A phenylalanine in a short loop between two helices is the most distinctive residue of this site on the target, an antitoxin from Cyanophyceae, of which the sequence may represent one domain. The flanking helices mix aliphatic side chains with charged ones, mostly acidic. The binder is a helical miniprotein of 63 residues. Its structures and its gains and losses in binding are all computed, and none is measured at the bench.

Target sequence: MSDTINATEARANFQELINRVEYQGDRIIIEQHGKAVVAMVGLEDVKRLEALEDAIDSELLRRAIAENDGFTTLEAIIQERENKSGDRKMPNTLTKPEMH

Starting binder sequence: YEHLRRRIRRILEMLIEFEEIPLSAVRMARRLFREIGRRLYERYGISVDEVIAEVLEELRAAQ

Structure prediction before any mutation:
């Protein structure tokens, strides 16, 4: 199955490409000036990539936990970070629940 | 940007699942955040420490 198309043809056939990606699971490479620049992939592929990233991070954390040499709490972590950054601003500016 | 922020949030969520958080896990998370922070700064000029603080506050408020 063709999986490479230039940007001009991709633009002209955009709905068909969406259908191929969504319903057939195709992964389409889009070229500009003879260079592969992006790919169209389905939402499930995006979720799978995110899950793989999460699994790698989780495995590294899990292995580190096996070397455990003490404990802390969420509140202590938050307090430590406030102490590092508090010199410039009031601590409550960083710790307010409605802060974005 | 959002994919790096999502990764930071997921790591922090794993840590707070513990009532008492292992210090070895905190040290590993800081290593991971250093790597994520390099990309945040290089690509967006954003401090990873500010993103971590924002996400921690959101998670604290959700409890």

Initially, the binder's first helix faces the target from Glu50 to Ile65, its residues 20 to 23 run along the target loop bearing Phe71, and its third helix meets target Ile78 and Arg81. Each design changes the incumbent, the best binder so far.

The first design is p.Glu20Ala/p.Val26Ile/p.Ala29Gln. Binder Glu20 rests on target Phe71, while Val26 grazes target Thr72 and Ile77, and Ala29 grazes Leu61. The design is predicted to underperform the incumbent. It has no reliable placement, so lost cover on the phenylalanine cannot be distinguished from crowding by the larger side chains.

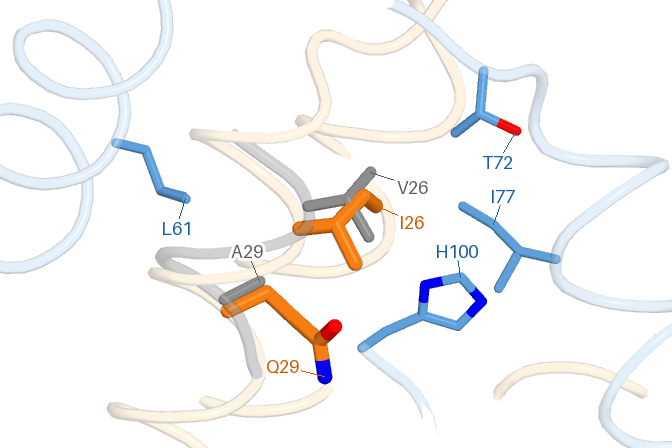
The p.Ala29Gln and p.Val26Ile changes near target Leu61, Thr72, Ile77 and His100, with old side chains gray, new ones orange and target residues blue. Here and below, any dashes link polar atoms that lie close in one sampled model; some don't hold up in repeat predictions, and the text doesn't count them.

The second design, p.Glu20Pro/p.Asp49Glu/p.Ile52Val, alters the same contact with target Phe71 and two residues lying against target Arg81, with which Asp49 also forms a salt bridge and a backbone hydrogen bond. The predicted effect is highly favorable, and this design becomes the incumbent. Pro20 stays on the phenylalanine, Glu49 keeps both polar links, and Val52 still touches the arginine. Binder Leu23 gains a backbone hydrogen bond to target Asn68, although Ile21 leaves target Leu74 and Ala25 leaves Ile65. Proline may stiffen the loop in a useful shape, but no single change can claim the gain.

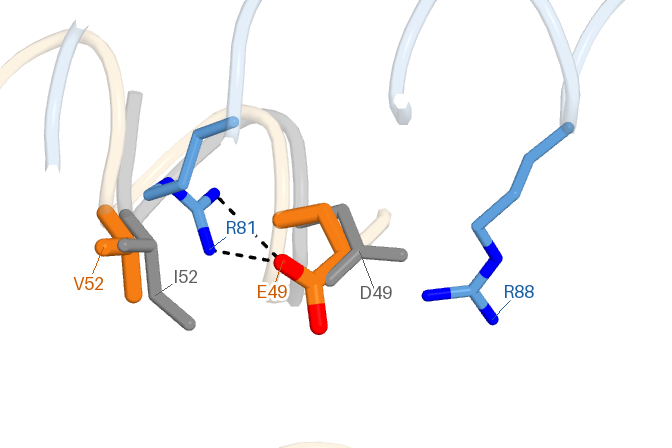
The p.Asp49Glu and p.Ile52Val changes, with target Arg81 and Arg88.

In p.Leu23Gln/p.Val26Ala/p.Glu50Arg, the best-connected residue replaced is Leu23, which lies over target Gly70, Phe71 and Thr72 and hydrogen-bonds through its backbone to Asn68 and Gly70. Binder Val26 only brushes target Thr72 and Ile77, and binder Glu50 brushes target Lys89. The variant is predicted to perform far worse than the incumbent. No dependable complex emerges; a polar amide replacing leucine against the loop is a plausible, unisolated cause.

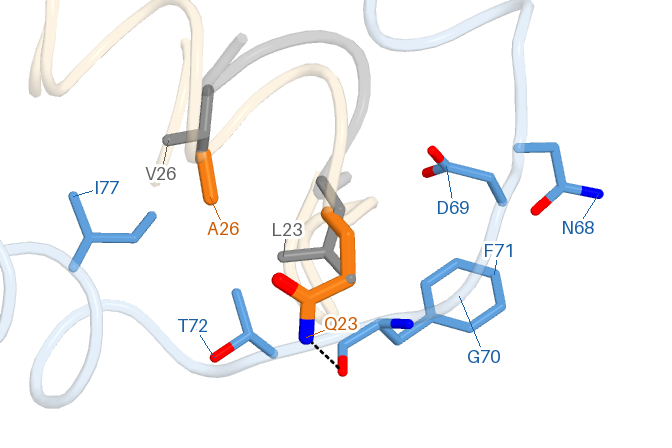
The p.Leu23Gln and p.Val26Ala changes, with target Asn68 through Thr72 and Ile77.

With p.Pro22Val/p.Arg30Ser/p.Glu49Phe, the changes fall on a proline touching target Ile65 and Phe71, an arginine without a steady partner, and the glutamate paired with target Arg81. In the modelled complex, this variant binds much less favorably. Its position is unresolved, but it gives up both a backbone constraint and a charge pair, and either could matter.

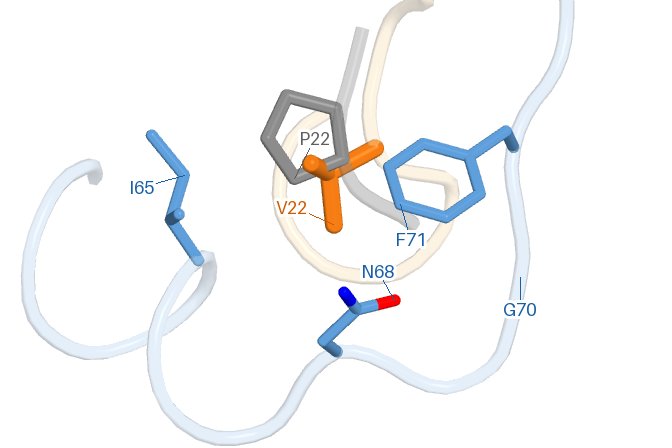
The p.Pro22Val change, with target Ile65, Asn68, Gly70 and Phe71.

The fifth design is p.His3Asp/p.Met28Gln/p.Glu42Arg. Binder His3 skims target Glu50, Met28 sits on target Leu60, Leu61 and Ala64, and Glu42 makes no lasting contact. Predicted binding strength shrinks sharply, and the binder finds no settled position. An added acid near a target glutamate and an amide on a hydrophobic patch are both possible liabilities.

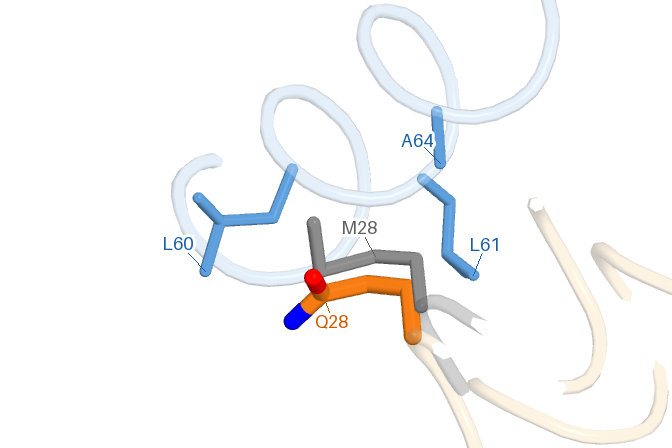
The p.Met28Gln change, with target Leu60, Leu61 and Ala64.

The sixth design takes p.Met28Gln alone, replacing the methionine on that same patch. There is reason to expect weaker binding than the incumbent's. Gln28 reaches the same target residues, but binder Ser24 loses a backbone hydrogen bond to target Asn68, and binder Arg30 approaches the like charge of target Lys84. Glutamine probably supplies the length without the nonpolar surface. The milder loss here suggests that the other changes contributed to the fifth design's result.

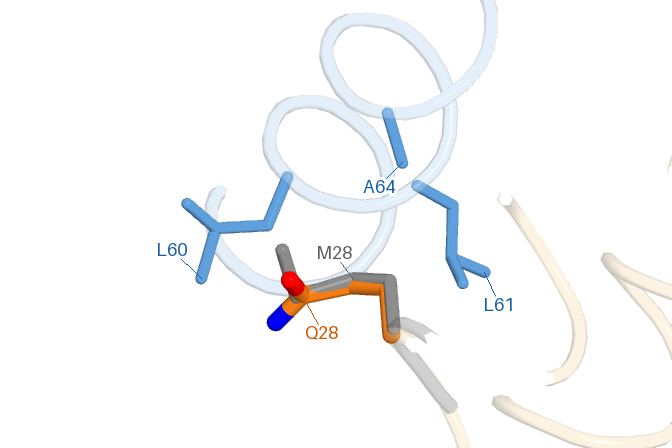
The p.Met28Gln change on its own, beside target Leu60, Leu61 and Ala64.

Next comes p.Leu15Ala/p.Ile21Val/p.Val52Ile. Binder Leu15 lightly touches target Leu61, Ile21 pairs its backbone with target Thr72 and lies against Thr72 and Thr73, and Val52 meets target Arg81. The design is predicted to fall far short of the incumbent and cannot be placed with confidence. Because Ile52 was present in the starting complex, the two shortened hydrophobic side chains are the likelier causes.

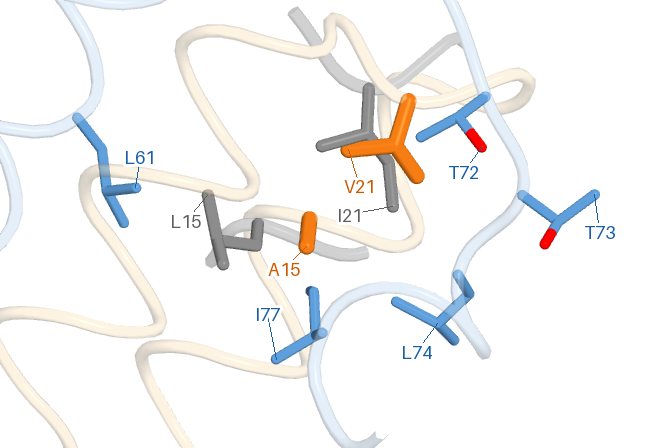
The p.Ile21Val and p.Leu15Ala changes, with target Leu61, Thr72, Thr73, Leu74 and Ile77.

The eighth design, p.Ile21Gln, changes only the isoleucine lying along target Thr72 and Thr73. The computed effect is strongly unfavorable, leaving no credible arrangement of the two chains. Glutamine could in principle make the same backbone bond, so the bulky, branched, nonpolar side chain seems to be what holds this segment in place.

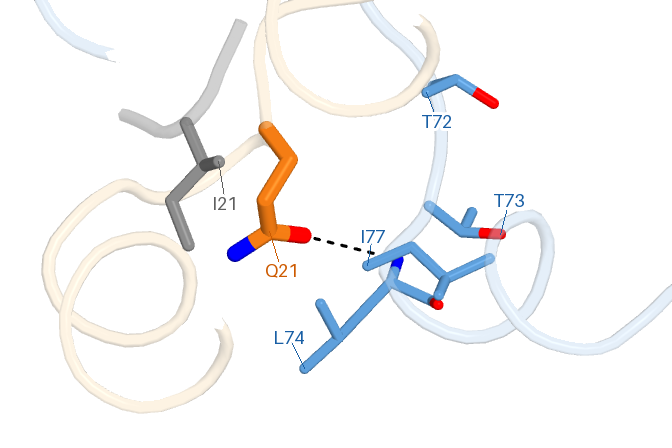
The p.Ile21Gln change, with target Thr72, Thr73, Leu74 and Ile77.

In p.Arg6Ser/p.Leu23Ile/p.Leu32Ile, Arg6 starts out salt-bridged to target Glu50 and Asp54, Leu23 covers the target loop, and Leu32 leans on target Asp57. The variant is expected to perform far worse than the incumbent. With no trustworthy structure, the missing charge cannot be separated from the shifted branching of the two aliphatic side chains.

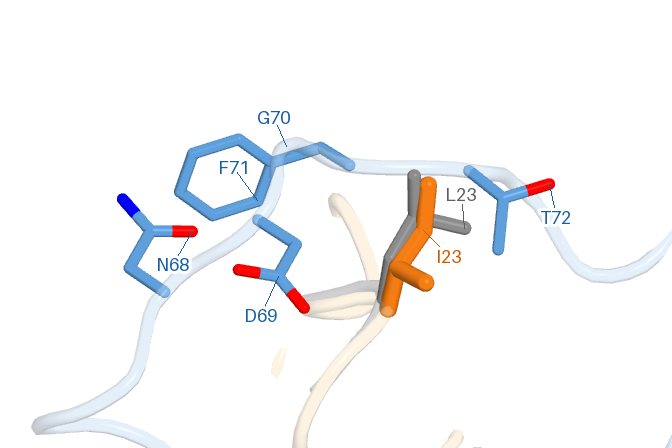
The p.Leu23Ile change, with target Asn68 through Thr72.

The tenth design is p.Leu15Ile/p.Ala29Gly/p.Arg60Ala. Binder Leu15 and Ala29 both graze target Leu61, while Arg60 lies on target Glu75 and Ile78 and forms a salt bridge with the former. In the models, this variant binds about as favorably as the incumbent, which is retained. The binder shifts, Ile15 settles onto target Leu61, and Ile21 regains Leu74. Ala60 keeps only faint contacts, and binder Arg10 loses its salt bridge to target Asp54. New packing may offset the lost charge pairs.

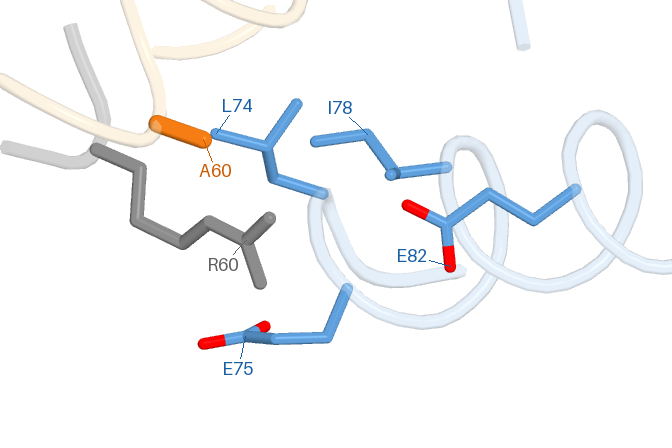
The p.Arg60Ala change, with target Leu74, Glu75, Ile78 and Glu82.

The change p.Arg6Tyr replaces only the arginine bridging target Glu50 and Asp54. Predicted binding strength drops steeply, and no well-defined complex remains. Neither tyrosine nor the earlier serine carries a positive charge, which suggests that this acidic patch needs a cation.

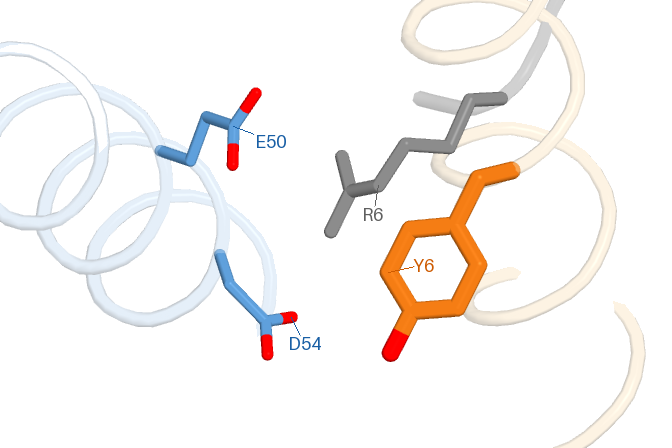
The p.Arg6Tyr change, with target Glu50 and Asp54.

The twelfth design is p.Glu2Arg/p.Leu15Ile/p.Ile16Leu. Binder Glu2 has no steady partner, Leu15 just reaches target Leu61, and Ile16 rests on target Leu74. There is reason to expect stronger binding, and the design becomes the incumbent. Ile15 again fits against target Leu61, Leu16 stays on Leu74, and Arg2 makes no stable contact. Closer hydrophobic packing may help, as may a more positive charge near an acidic target, but their shares are unknown.

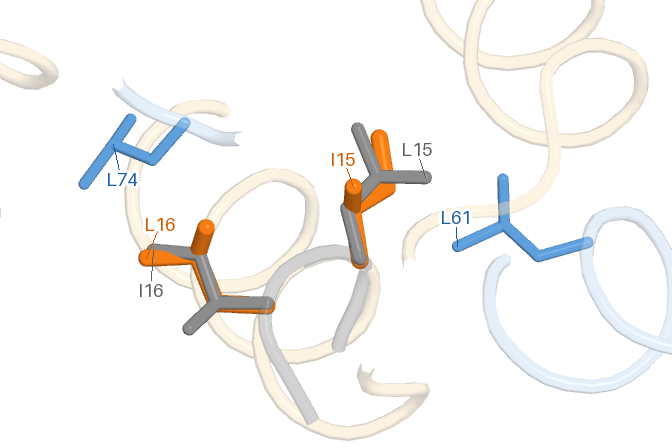
The p.Ile16Leu and p.Leu15Ile changes, with target Leu61 and Leu74.

In p.Ser24Thr/p.Ala25Phe/p.Arg27His, Ser24 begins hydrogen-bonded to target Asn68 and the backbone of Ala64, Ala25 skims target Leu61 and Ala64, and Arg27 pairs with target Asp69. The design is predicted to trail the incumbent by a wide margin. Thr24 preserves the hydrogen bonds and Phe25 reaches target Leu61 and Ile65, but binder Phe18 and Pro22 lose Ile65, and His27 makes no salt bridge. The new ring may simply displace its neighbors, while the lost charge pair could add to the cost.

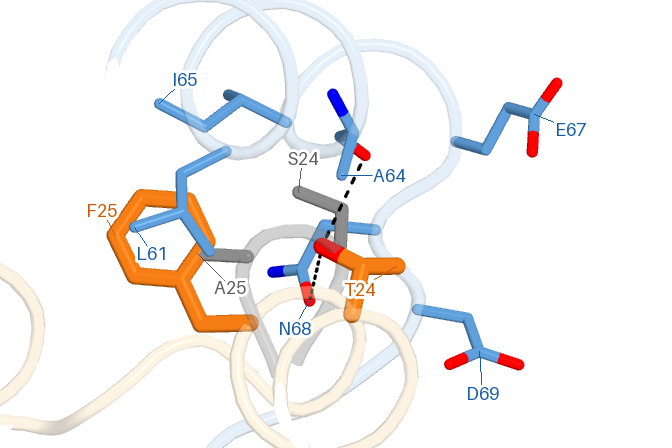
The p.Ser24Thr and p.Ala25Phe changes, with target Leu61, Ala64, Ile65, Glu67, Asn68 and Asp69.

The fourteenth design, p.Tyr1Pro, changes a terminal residue with no consistent contact with the target. The predicted effect is favorable, and the proline is carried forward in a new incumbent. It has no steady partner either, so the contacts do not explain the gain.

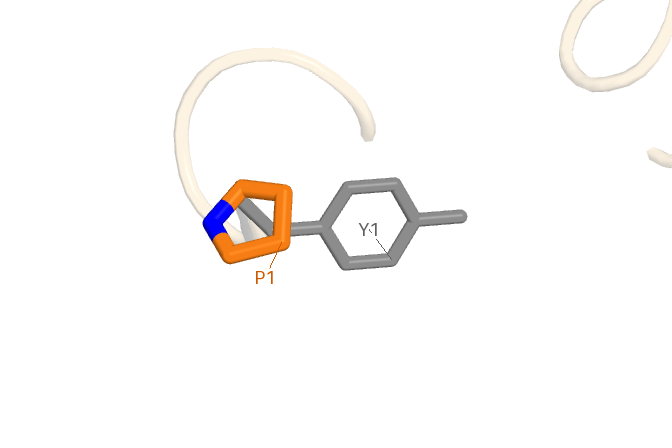
The p.Tyr1Pro change, with no target residue near enough to be drawn.

With p.Arg60Tyr, the residue replaced forms a salt bridge with target Glu75 and touches Ile78. The variant is predicted to perform on par with the incumbent, which stays. Tyr60 spreads over target Leu74, Glu75 and Ile78. Taken with the earlier alanine, this suggests a tolerant position whose salt bridge is dispensable.

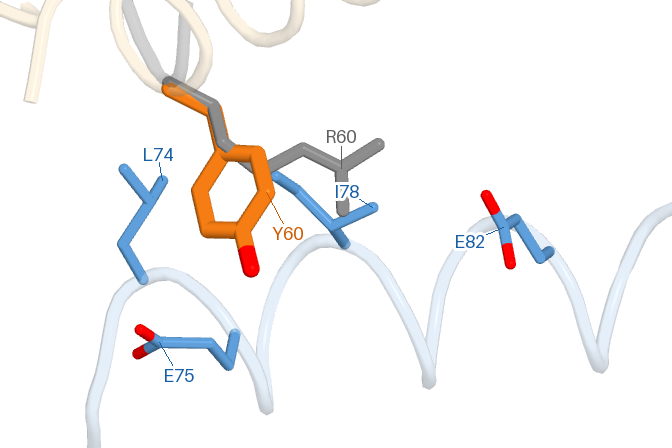
The p.Arg60Tyr change, with target Leu74, Glu75, Ile78 and Glu82.

The change p.Ile21Asn concerns the isoleucine that pairs with the backbone of target Thr72 and now touches Thr72, Thr73 and Ile77. In the calculations, this variant binds far less favorably and has no convincing placement. Together with the glutamine and valine variants, it implies that both isoleucine's nonpolar character and its size matter, although valine was never tried alone.

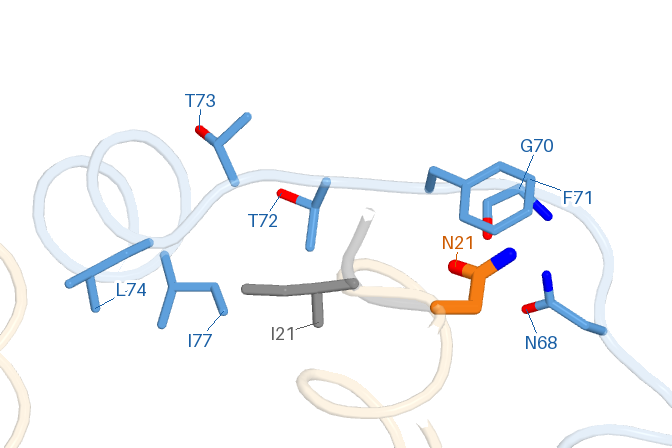
The p.Ile21Asn variant laid onto the incumbent's pose, with target Asn68, Gly70 through Leu74, and Ile77.

The best design overall is the fourteenth, which differs from the start by p.Tyr1Pro/p.Glu2Arg/p.Leu15Ile/p.Ile16Leu/p.Glu20Pro/p.Asp49Glu/p.Ile52Val. Its interface is modelled with confidence, and it is predicted to bind far better than the starting binder.

Final binder sequence: PRHLRRRIRRILEMILEFEPIPLSAVRMARRLFREIGRRLYERYGISVEEVVAEVLEELRAAQ

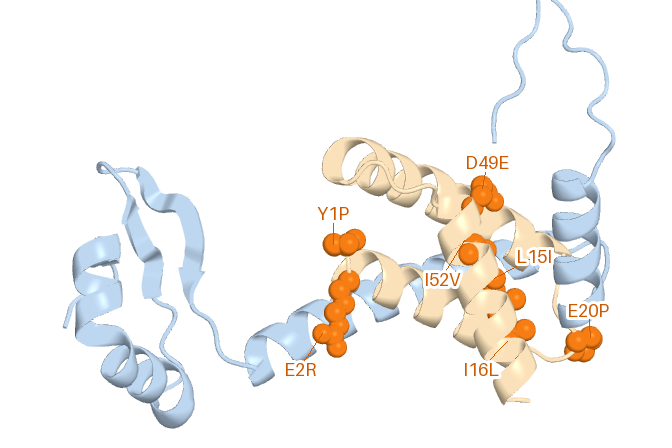
The final complex, with the target pale blue, the binder pale orange and side chains that differ from the start as orange spheres.

The predictions favor a binder that follows the target's Phe71 loop closely, with prolines at 20 and 22 against the ring, isoleucine and leucine at 21 and 23 pairing their backbones with target Thr72 and Gly70, and Ser24 bonded to Asn68. They favor nonpolar cover for the target's aliphatic residues, with Met28 and Ile15 at Leu61 and Leu16 at Leu74. Complementary charges flank this center: binder Arg6 faces target Glu50 and Asp54, Arg7 faces Asp57, Arg27 faces Asp69, and Glu49 faces Arg81. Single changes give the firmest support to Ile21, Arg6 and Met28, whereas position 60 appears flexible. The changes to avoid are polar side chains at 21 or 28 and loss of the positive charge at 6, along with, on the less certain evidence of combined changes, replacing Pro22 or Leu23, removing the charge at 27 or 49, or placing a bulky ring at 25.